Student: The target is isomaltosyltransferase (ctsY) from Sporosarcina globispora: VEYEAEFGVQSGVSTNTNHAGYTGTGFVDGFETLGDNVAFDVSVKAAGTYTMKVRYSSGAGNGSRAIYVNNTKVTDLALPQTTSWDTWGTATFSVSLSTGLNTVKVSYDGTSSLGINFDNIAIV

The starting antibody Fv, numbered sequentially along each chain, is: VH: EVQLVESGGGLVQPGRSLRLSCAASGFTFDDYAIHWVRLAPGKGLEWVSGISWDSGSIGYADSVKGRFTISRDNAKNSLYLQMNSLRAEDTALYYCAKDRWYRKESHAFDVWGQGTTVTVSS VL: QSVVTQPPSASGSLGQSVTISCTGTSSDVGGKTYVSWYQQHPGKAPKLMIKYVSRRPSGVPDRFSGSKSGNTASLTVSGLQAEDEADYYCSSYAGSNLVFGGGTKLTVL

Predicted structure:
């Protein structure tokens, strides 16, 4: 299941279309203030460890974003530099999810770096 | 102190050329996109042109396309606007303005110069 | 070329609130989040007051606020003070071009 960033619950960030290659109707950028984030309700049929991936662009250098699940930080996800702001990469992480709904956030916190373009997140 | 200082304005006849300069100091010039914006009497602010930190992306307003050329020299911390085939409607106060994001376009300008005046009249 | 419309003037008394509109289309103001507001006093360079529709840069008083509904962005200045008398411009991103509104002269009565 794929969750488009522009359809997540956005806090302090914005949907934009000024770079090519996004899926859906746009991508999210504007991460610059601590706590800026996009949140998703991720539903799973069974509790367990899942692999998720983020599709992103990081044209200014090696970036990072914090991943929260149910308000608990689970990792600082590295987002290696892409060739340009129109070039997209994927980054994966493992996460424990409870049966039913889980809130997954891609967040700019005190350990996060650089601007990014965030396209989507998915269970692999 | 972060500063942008424009120069090169003046009085010119229609059809002639001018070259504007913008000198930057107090920040790492080659990490930011820089733009030219003009203020004409009675018309307000108008975006003229922008150039990315590495000159890899350049844009022009339709009103100046084909006549104006933006460039930058990162070694000299300088932005330029070559204005050819000048017209009366190009008369304005020309500002350079810095995009606020590191190596990304926000289209929000956090630092502006004081401007240099271009007057085009016969 | 996109046209973004502002009223040419607005006014309010000290201590009151004034709202300035910025109307475009679904291709710019309505569809984009790169809406900014600039304040310009006579003889001075523009100052960024609001970015991304509603975010205040550091150092801008909280009596300045921004919002958007449909194709219209709004700047609200509450608790008007004498120094708020200035020209105000909105901007939006339209295709590959940045577009400014025509400006609004705010008078404090």
């Amino acid at each position: 299941v794929e969750y488009e960033a522009e359809f997540g619950v956005q806090s302090g960030v914005s949907t934009n279309t000024n770079h090519a290659g996004y899926t859906g109707t746009g991508f999210v950028d504007g991460f610059e203030t601590l706590g800026d984030n996009v949140a998703f309700d991720v539903s799973v049929k069974a509790a367990g460890t899942y692999t998720m991936k983020v599709r992103y662009s990081s044209g200014a250098g090696n970036g990072s974003r914090a991943i929260y699940v149910n308000n608990t930080k689970v990792t600082d996800l590295a987002l290696p530099q892409t060739t340009s702001w129109d070039t997209w990469g994927t980054a994966t992480f493992s996460v424990s999810l409870s049966t039913g709904l889980n809130t997954v956030k891609v967040s700019y916190d005190g350990t996060s770096s650089l601007g990014i373009n965030f396209d989507n997140i998915a269970i692999v | 102190e972060v500063q942008l200082v424009e120069s090169g304005g003046g009085l010119v006849q229609p059809g002639r050329s001018l070259r504007l300069s913008c000198a930057a100091s107090g920040f790492t010039f080659d990490d930011y996109a820089i733009h030219w914006v003009r203020l004409a009497p009675g018309k307000g602010l108008e975006w003229v042109s922008g150039i990315s930190w590495d000159s890899g992306s350049i844009g022009y307003a339709d009103s100046v396309k084909g006549r104006f050329t933006i460039s930058r020299d990162n070694a000299k911390n300088s932005l330029y606007l070559q204005m050819n085939s000048l017209r009366a409607e190009d008369t304005a106060l020309y500002y350079c303005a810095k995009d606020r994001w590191y190596r990304k376009e926000s289209h929000a300008f956090d630092v502006w110069g004081q401007g240099t005046t271009v007057t085009v009249s016969s | 070329q996109s046209v973004v419309t502002q009223p040419p003037s607005a006014s309010g008394s000290l201590g009151q609130s004034v709202t300035i509109s910025c109307t475009g289309t679904s291709s710019d103001v309505g569809g984009k989040t790169y809406v900014s507001w600039y304040q310009q006093h006579p003889g001075k360079a523009p100052k960024l007051m609001i970015k991304y529709v509603s975010r205040r840069p550091s150092g801008v008083p909280d009596r300045f606020s921004g919002s958007k509904s449909g194709n219209t962005a709004s700047l609200t200045v509450s608790g008007l003070q004498a120094e708020d008398e200035a020209d105000y411009y909105c901007s939006s991103y339209a295709g590959s071009n940045l577009v400014f509104g025509g400006g609004t002269k705010l008078t404090v009565l």

Tutor: All structures and binding outcomes here are computed predictions, and none has been measured.

Student: Would you expect heavy-chain Trp53 to Tyr with Trp101 to Phe to destabilise the complex?

Tutor: Yes, it is likely much less stable. In the parent sequence, heavy-chain Trp101 rests against target Asp29 and Gly30 and hydrogen-bonds to Glu32, while heavy-chain Trp53 only grazes target Trp85. The candidate has no reliable modelled position on the target. Phe lacks tryptophan's hydrogen-bond donor, which may matter, but either change could be responsible.

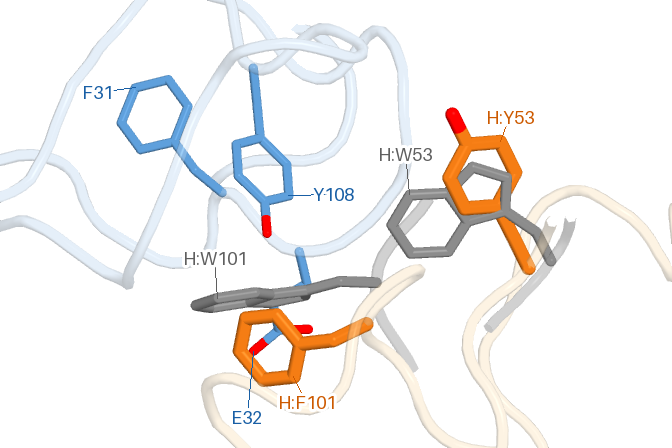
Heavy-chain Trp101 to Phe and Trp53 to Tyr are overlaid on the new pose, with old side chains gray, new ones orange, and target Phe31, Glu32 and Tyr108 blue. Each close-up shows one of several predicted models, with close polar atoms joined by dashes; only those that persist from model to model count as bonds in the text.

Student: Is heavy-chain Tyr102 to Phe expected to keep, gain or lose binding?

Tutor: It is likely to lose a great deal. Tyr102 lies against target Ala60 and Leu114, and with Phe the binder's placement becomes uncertain. Only a hydroxyl is removed, so that group seems important, although the contacts do not show why.

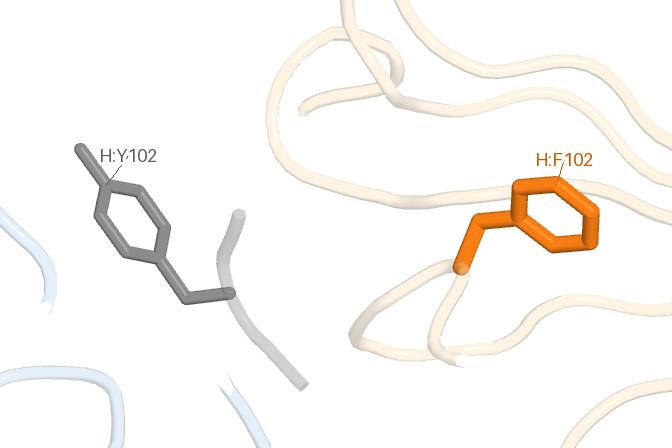
Heavy-chain Tyr102 to Phe is shown with the old binder overlaid on the new pose.

Student: Is binding enhanced by heavy-chain Glu105 to Thr with light-chain Arg55 to Leu?

Tutor: No, predicted binding is greatly diminished, and no dependable complex emerges. Glu105 has no steady target contact, but Arg55 forms a salt bridge with target Asp36 and hydrogen-bonds to target Thr33 and the Gly12 backbone. Leucine can do neither, making it the likelier cause.

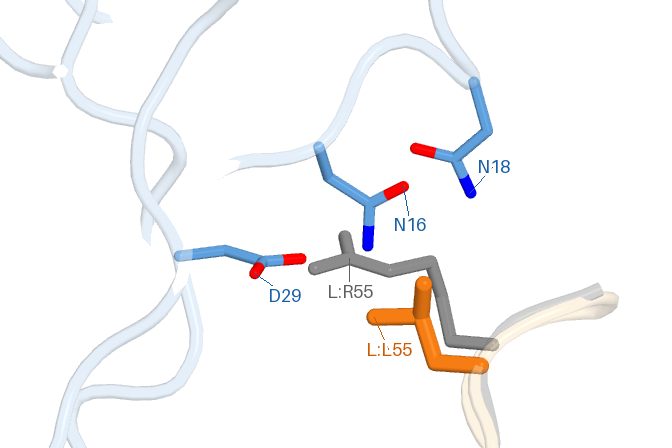
Light-chain Arg55 to Leu is overlaid on the new pose, with target Asn16, Asn18 and Asp29.

Student: What verdict would you give heavy-chain Trp101 to Lys with light-chain Arg55 to Lys?

Tutor: Unfavourable; predicted binding goes down sharply, and the new contacts cannot be assigned. Lysine preserves the charge that Arg55 offers target Asp36, but cannot reproduce the broad ring that Trp101 lays over target Asp29 and Gly30. I suspect the lost ring, though this pair does not isolate it.

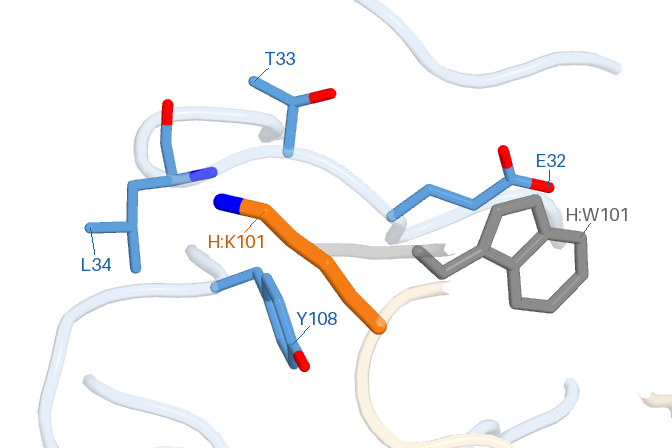
Heavy-chain Trp101 to Lys is overlaid on the new pose, with target Glu32, Thr33, Leu34 and Tyr108.

Student: Should I prioritise heavy-chain Trp53 to Tyr with light-chain Tyr93 to Lys?

Tutor: No, predicted binding falls steeply, so the starting design remains the parent sequence. Tyr93 sits against target Asn18, and Trp53 just brushes target Trp85. The candidate cannot be placed reliably. A flexible, charged lysine may be a poor substitute for the ring beside Asn18, but the heavy-chain change could also contribute.

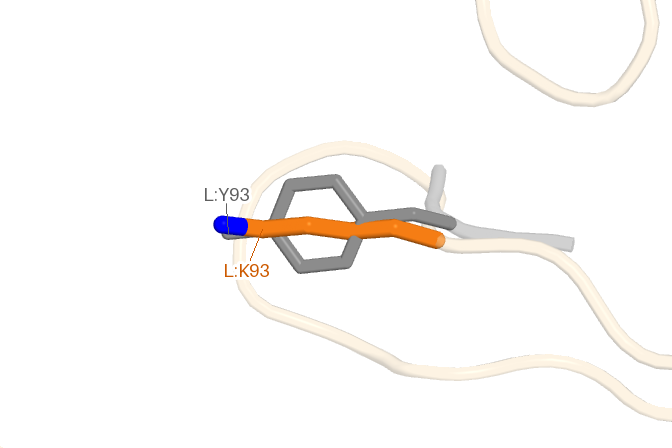
Light-chain Tyr93 to Lys is shown with the old binder overlaid on the new pose.

Student: I'm deciding whether to order light-chain Thr33 to Asn with Arg55 to Lys. Does it bind better or worse than the parent sequence?

Tutor: Better; predicted binding improves, and this becomes the parent sequence. Light-chain Thr33 hardly reaches target Asn16, whereas Asn33 contacts target Ser14, hydrogen-bonds to the Thr15 backbone, and uses its own backbone to bond with Asn16.

Light-chain Lys55 keeps the contacts with target Gly12 and Asp36. It gives up the hydrogen bond to target Thr33, but adds one to the Gly30 backbone and a salt bridge with Glu32. Both changes plausibly suit this polar surface, so neither gets sole credit.

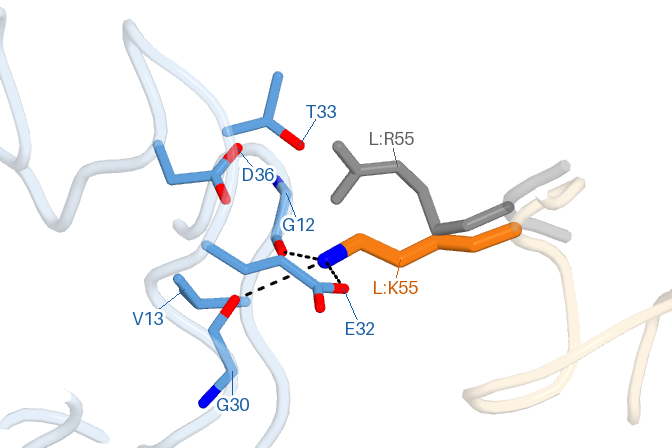
Light-chain Arg55 to Lys is shown with target Gly12, Val13, Gly30, Glu32, Thr33 and Asp36.

Student: Would heavy-chain Tyr102 to Phe with light-chain Asn33 to Thr destabilise the complex?

Tutor: Yes, it is likely severely destabilised, with no trustworthy bound arrangement. The candidate removes the asparagine that engages target Ser14, Thr15 and Asn16, and alters the ring beside target Ala60 and Leu114. Tyr102 to Phe is already damaging alone, so the cost of restoring threonine is unclear.

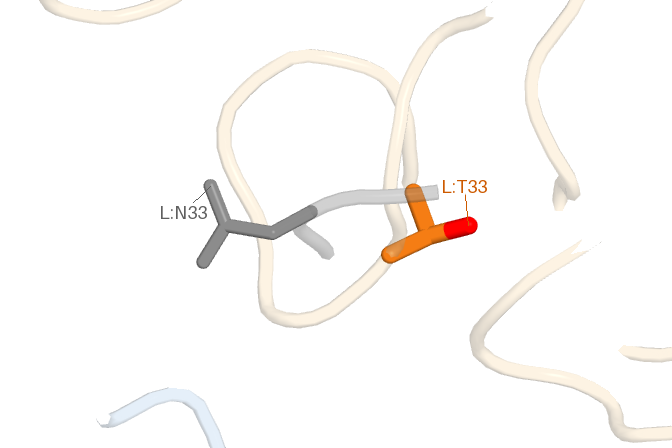
Light-chain Asn33 to Thr is shown with the old binder overlaid on the new pose.

Student: Should light-chain Lys32 to Asn keep, gain or lose binding?

Tutor: It is likely to lose binding. Lys32 skims target Asn16, Thr17 and Asn18. Asn32 instead contacts target Thr15 and Thr17 and hydrogen-bonds to the Thr25 backbone. Other contacts shift too: light-chain Asn33 gains a bond to target Thr17 but leaves Ser14, and heavy-chain Arg103 and Lys104 lose target Ala60 and Gly115, respectively. Those losses may outweigh the new bonds.

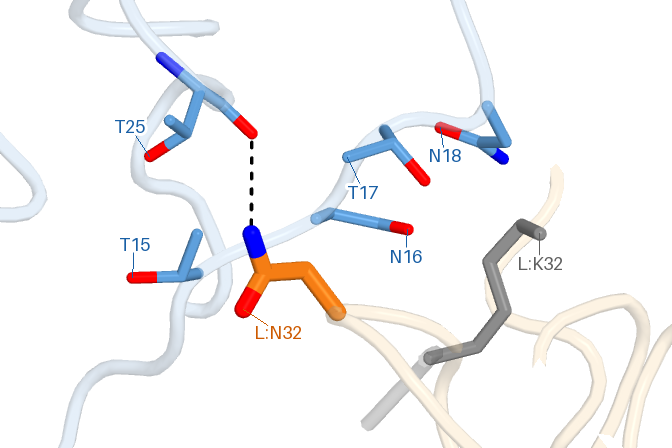
Light-chain Lys32 to Asn is shown with target Thr15, Asn16, Thr17, Asn18 and Thr25.

Student: Does heavy-chain Trp101 to Tyr enhance binding?

Tutor: No, predicted binding is diminished. Tyrosine contacts target Glu32 and Gly115 and hydrogen-bonds to the Phe31 backbone, giving up tryptophan's packing over Asp29 and Gly30 and its bond to Glu32. Light-chain Lys55 also loses its salt bridge with target Glu32. An aromatic ring alone seems insufficient; tryptophan's shape and the position of its donor probably matter.

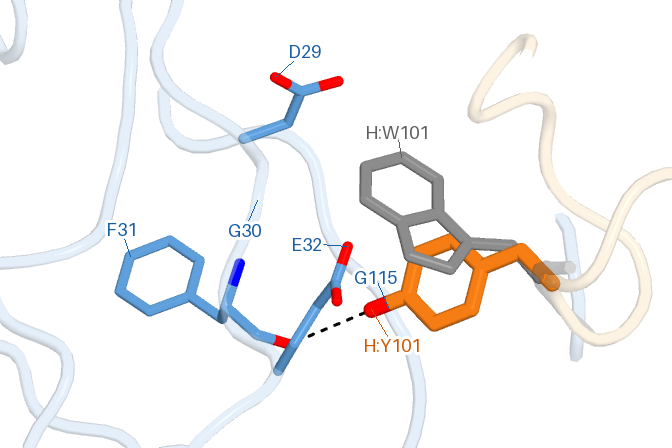
Heavy-chain Trp101 to Tyr is shown with target Asp29, Gly30, Phe31, Glu32 and Gly115.

Student: What is your verdict on light-chain Lys32 to Phe?

Tutor: Favourable; predicted binding goes up greatly, and Phe32 joins the parent sequence. Lysine's glancing contacts give way to a ring set against target Asn18. A flat, rigid ring may cover that residue better than either flexible lysine or small asparagine can. As the only change, it earns the credit.

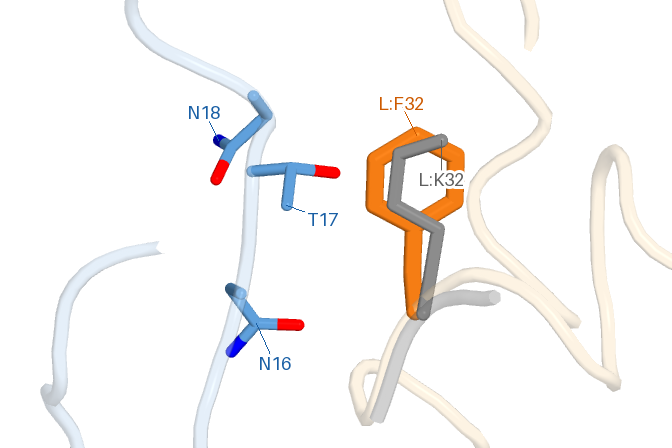
Light-chain Lys32 to Phe is shown with target Asn16, Thr17 and Asn18.

Student: Should I prioritise heavy-chain His107 to Gln with light-chain Tyr52 to His?

Tutor: There is no particular reason to; predicted binding is about the same, and the parent sequence stays. Gln107 loses only a faint contact with target Asn18. Tyr52, however, contacts target Val13 and hydrogen-bonds to Ser14, Asp29 and Gly30, while His52 merely brushes target Ser14 and Glu32. Gains elsewhere, including a bond from heavy-chain Glu105 to target Asn18, may compensate, but the contacts do not fully explain this tolerance.

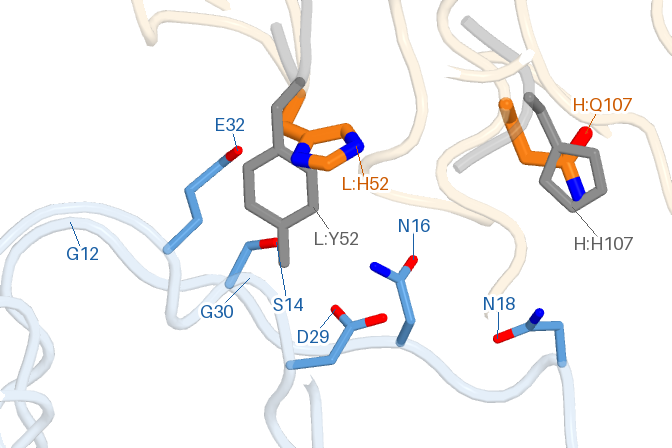
Light-chain Tyr52 to His and heavy-chain His107 to Gln are shown with target residues including Ser14, Asn18, Asp29, Gly30 and Glu32.

Student: If I order heavy-chain Lys104 to Tyr with His107 to Leu, should I expect better or worse binding?

Tutor: Much worse, by prediction. Lys104 forms a salt bridge with target Asp29, hydrogen-bonds to Asn117 and lies along Trp85 and Gly115. Tyrosine still bonds to Asp29 and Asn117 and touches Trp85, but has no positive charge. Heavy-chain Trp101 also loses its bond to target Glu32, and heavy-chain Leu107 makes no lasting contact. The missing salt bridge is a plausible cause, though it is not isolated.

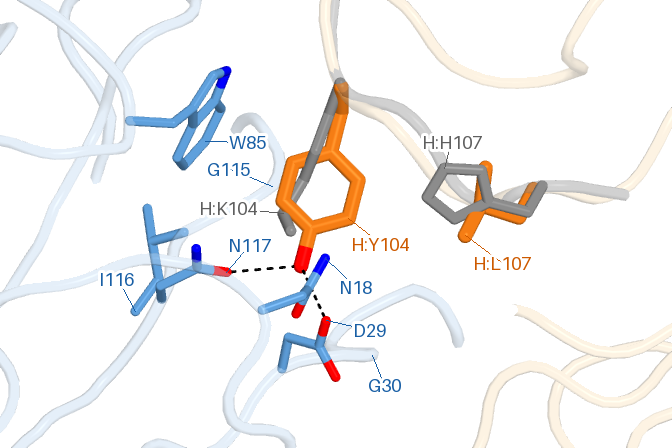
Heavy-chain Lys104 to Tyr and His107 to Leu are shown with target residues including Asn18, Asp29, Trp85, Gly115 and Asn117.

Student: Would you expect heavy-chain Lys104 to Leu with His107 to Thr to destabilise the complex?

Tutor: Yes, it is likely far less stable, and its geometry is uncertain. Leucine offers hydrocarbon bulk but cannot pair with target Asp29 or bond to Asn117. Since His107 scarcely meets target Asn18, this again points towards the lysine, although both positions change.

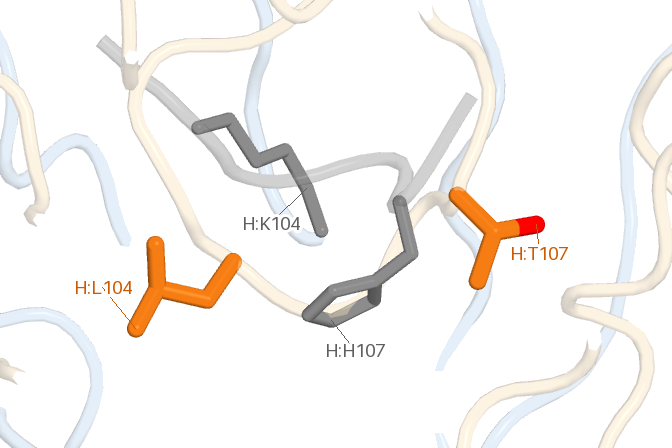
Heavy-chain Lys104 to Leu and His107 to Thr are shown with the old binder overlaid on the new pose.

Student: Is heavy-chain His107 to Tyr with light-chain Lys51 to Asn expected to keep, gain or lose binding?

Tutor: It is likely to gain slightly, and both changes enter the parent sequence. Tyr107 loses histidine's marginal contact with target Asn18. In the light-chain framework, Asn51 replaces a salt bridge to target Glu32 with a hydrogen bond. That glutamate gains packing from heavy-chain Trp101 but loses its salt bridge with light-chain Lys55, while light-chain Tyr52 loses a bond to target Gly30. These exchanges do not clearly explain the small gain.

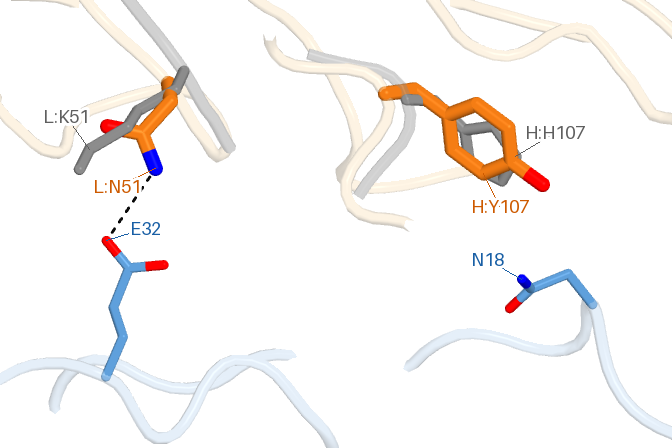
Light-chain Lys51 to Asn and heavy-chain His107 to Tyr are shown with target Asn18 and Glu32.

Student: Which candidate is best overall?

Tutor: The one carrying heavy-chain His107 to Tyr and light-chain Lys32 to Phe, Thr33 to Asn, Lys51 to Asn and Arg55 to Lys. It is predicted to bind far better than the start, with a confidently modelled interface: VH: EVQLVESGGGLVQPGRSLRLSCAASGFTFDDYAIHWVRLAPGKGLEWVSGISWDSGSIGYADSVKGRFTISRDNAKNSLYLQMNSLRAEDTALYYCAKDRWYRKESYAFDVWGQGTTVTVSS VL: QSVVTQPPSASGSLGQSVTISCTGTSSDVGGFNYVSWYQQHPGKAPKLMINYVSKRPSGVPDRFSGSKSGNTASLTVSGLQAEDEADYYCSSYAGSNLVFGGGTKLTVL

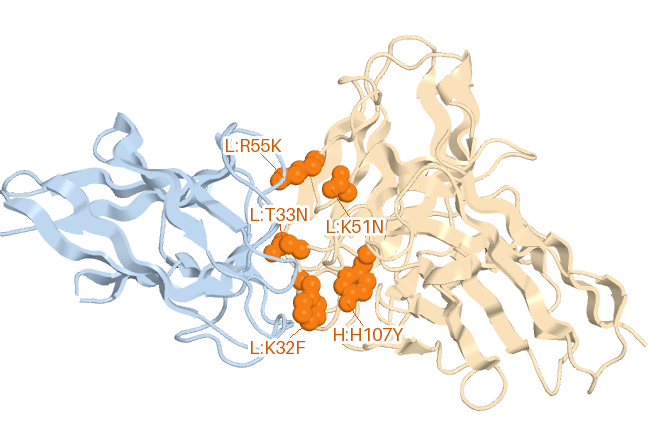
The whole final complex shows the target in pale blue, the binder in pale orange, and side chains that differ from the start as orange spheres.

Student: What does this target want from a binder?

Tutor: In the heavy-chain CDR3 loop, the predictions favour positive charges alongside aromatic rings: Arg100 and Lys104 pairing with target Glu32 and Asp29, Trp101 against target Gly30 and Glu32, and Tyr102 against target Ala60 and Leu114. Heavy-chain Arg103 adds a backbone bond to target Trp85.

On the light chain, they favour rings around target Asn18, most clearly Phe32, alongside Tyr34 and Tyr93. They also favour Asn33, bonding to target Thr15 and Asn16, combined with Lys55, whose charge meets target Asp36. Light-chain positions 51 and 52 and heavy-chain position 107 appear more tolerant.

The predictions argue against Tyr at heavy-chain 101, Phe at heavy-chain 102 and Asn at light-chain 32. Paired changes also suggest avoiding Phe or Lys at heavy-chain 101, Lys at light-chain 93, and uncharged side chains at heavy-chain 104 or light-chain 55.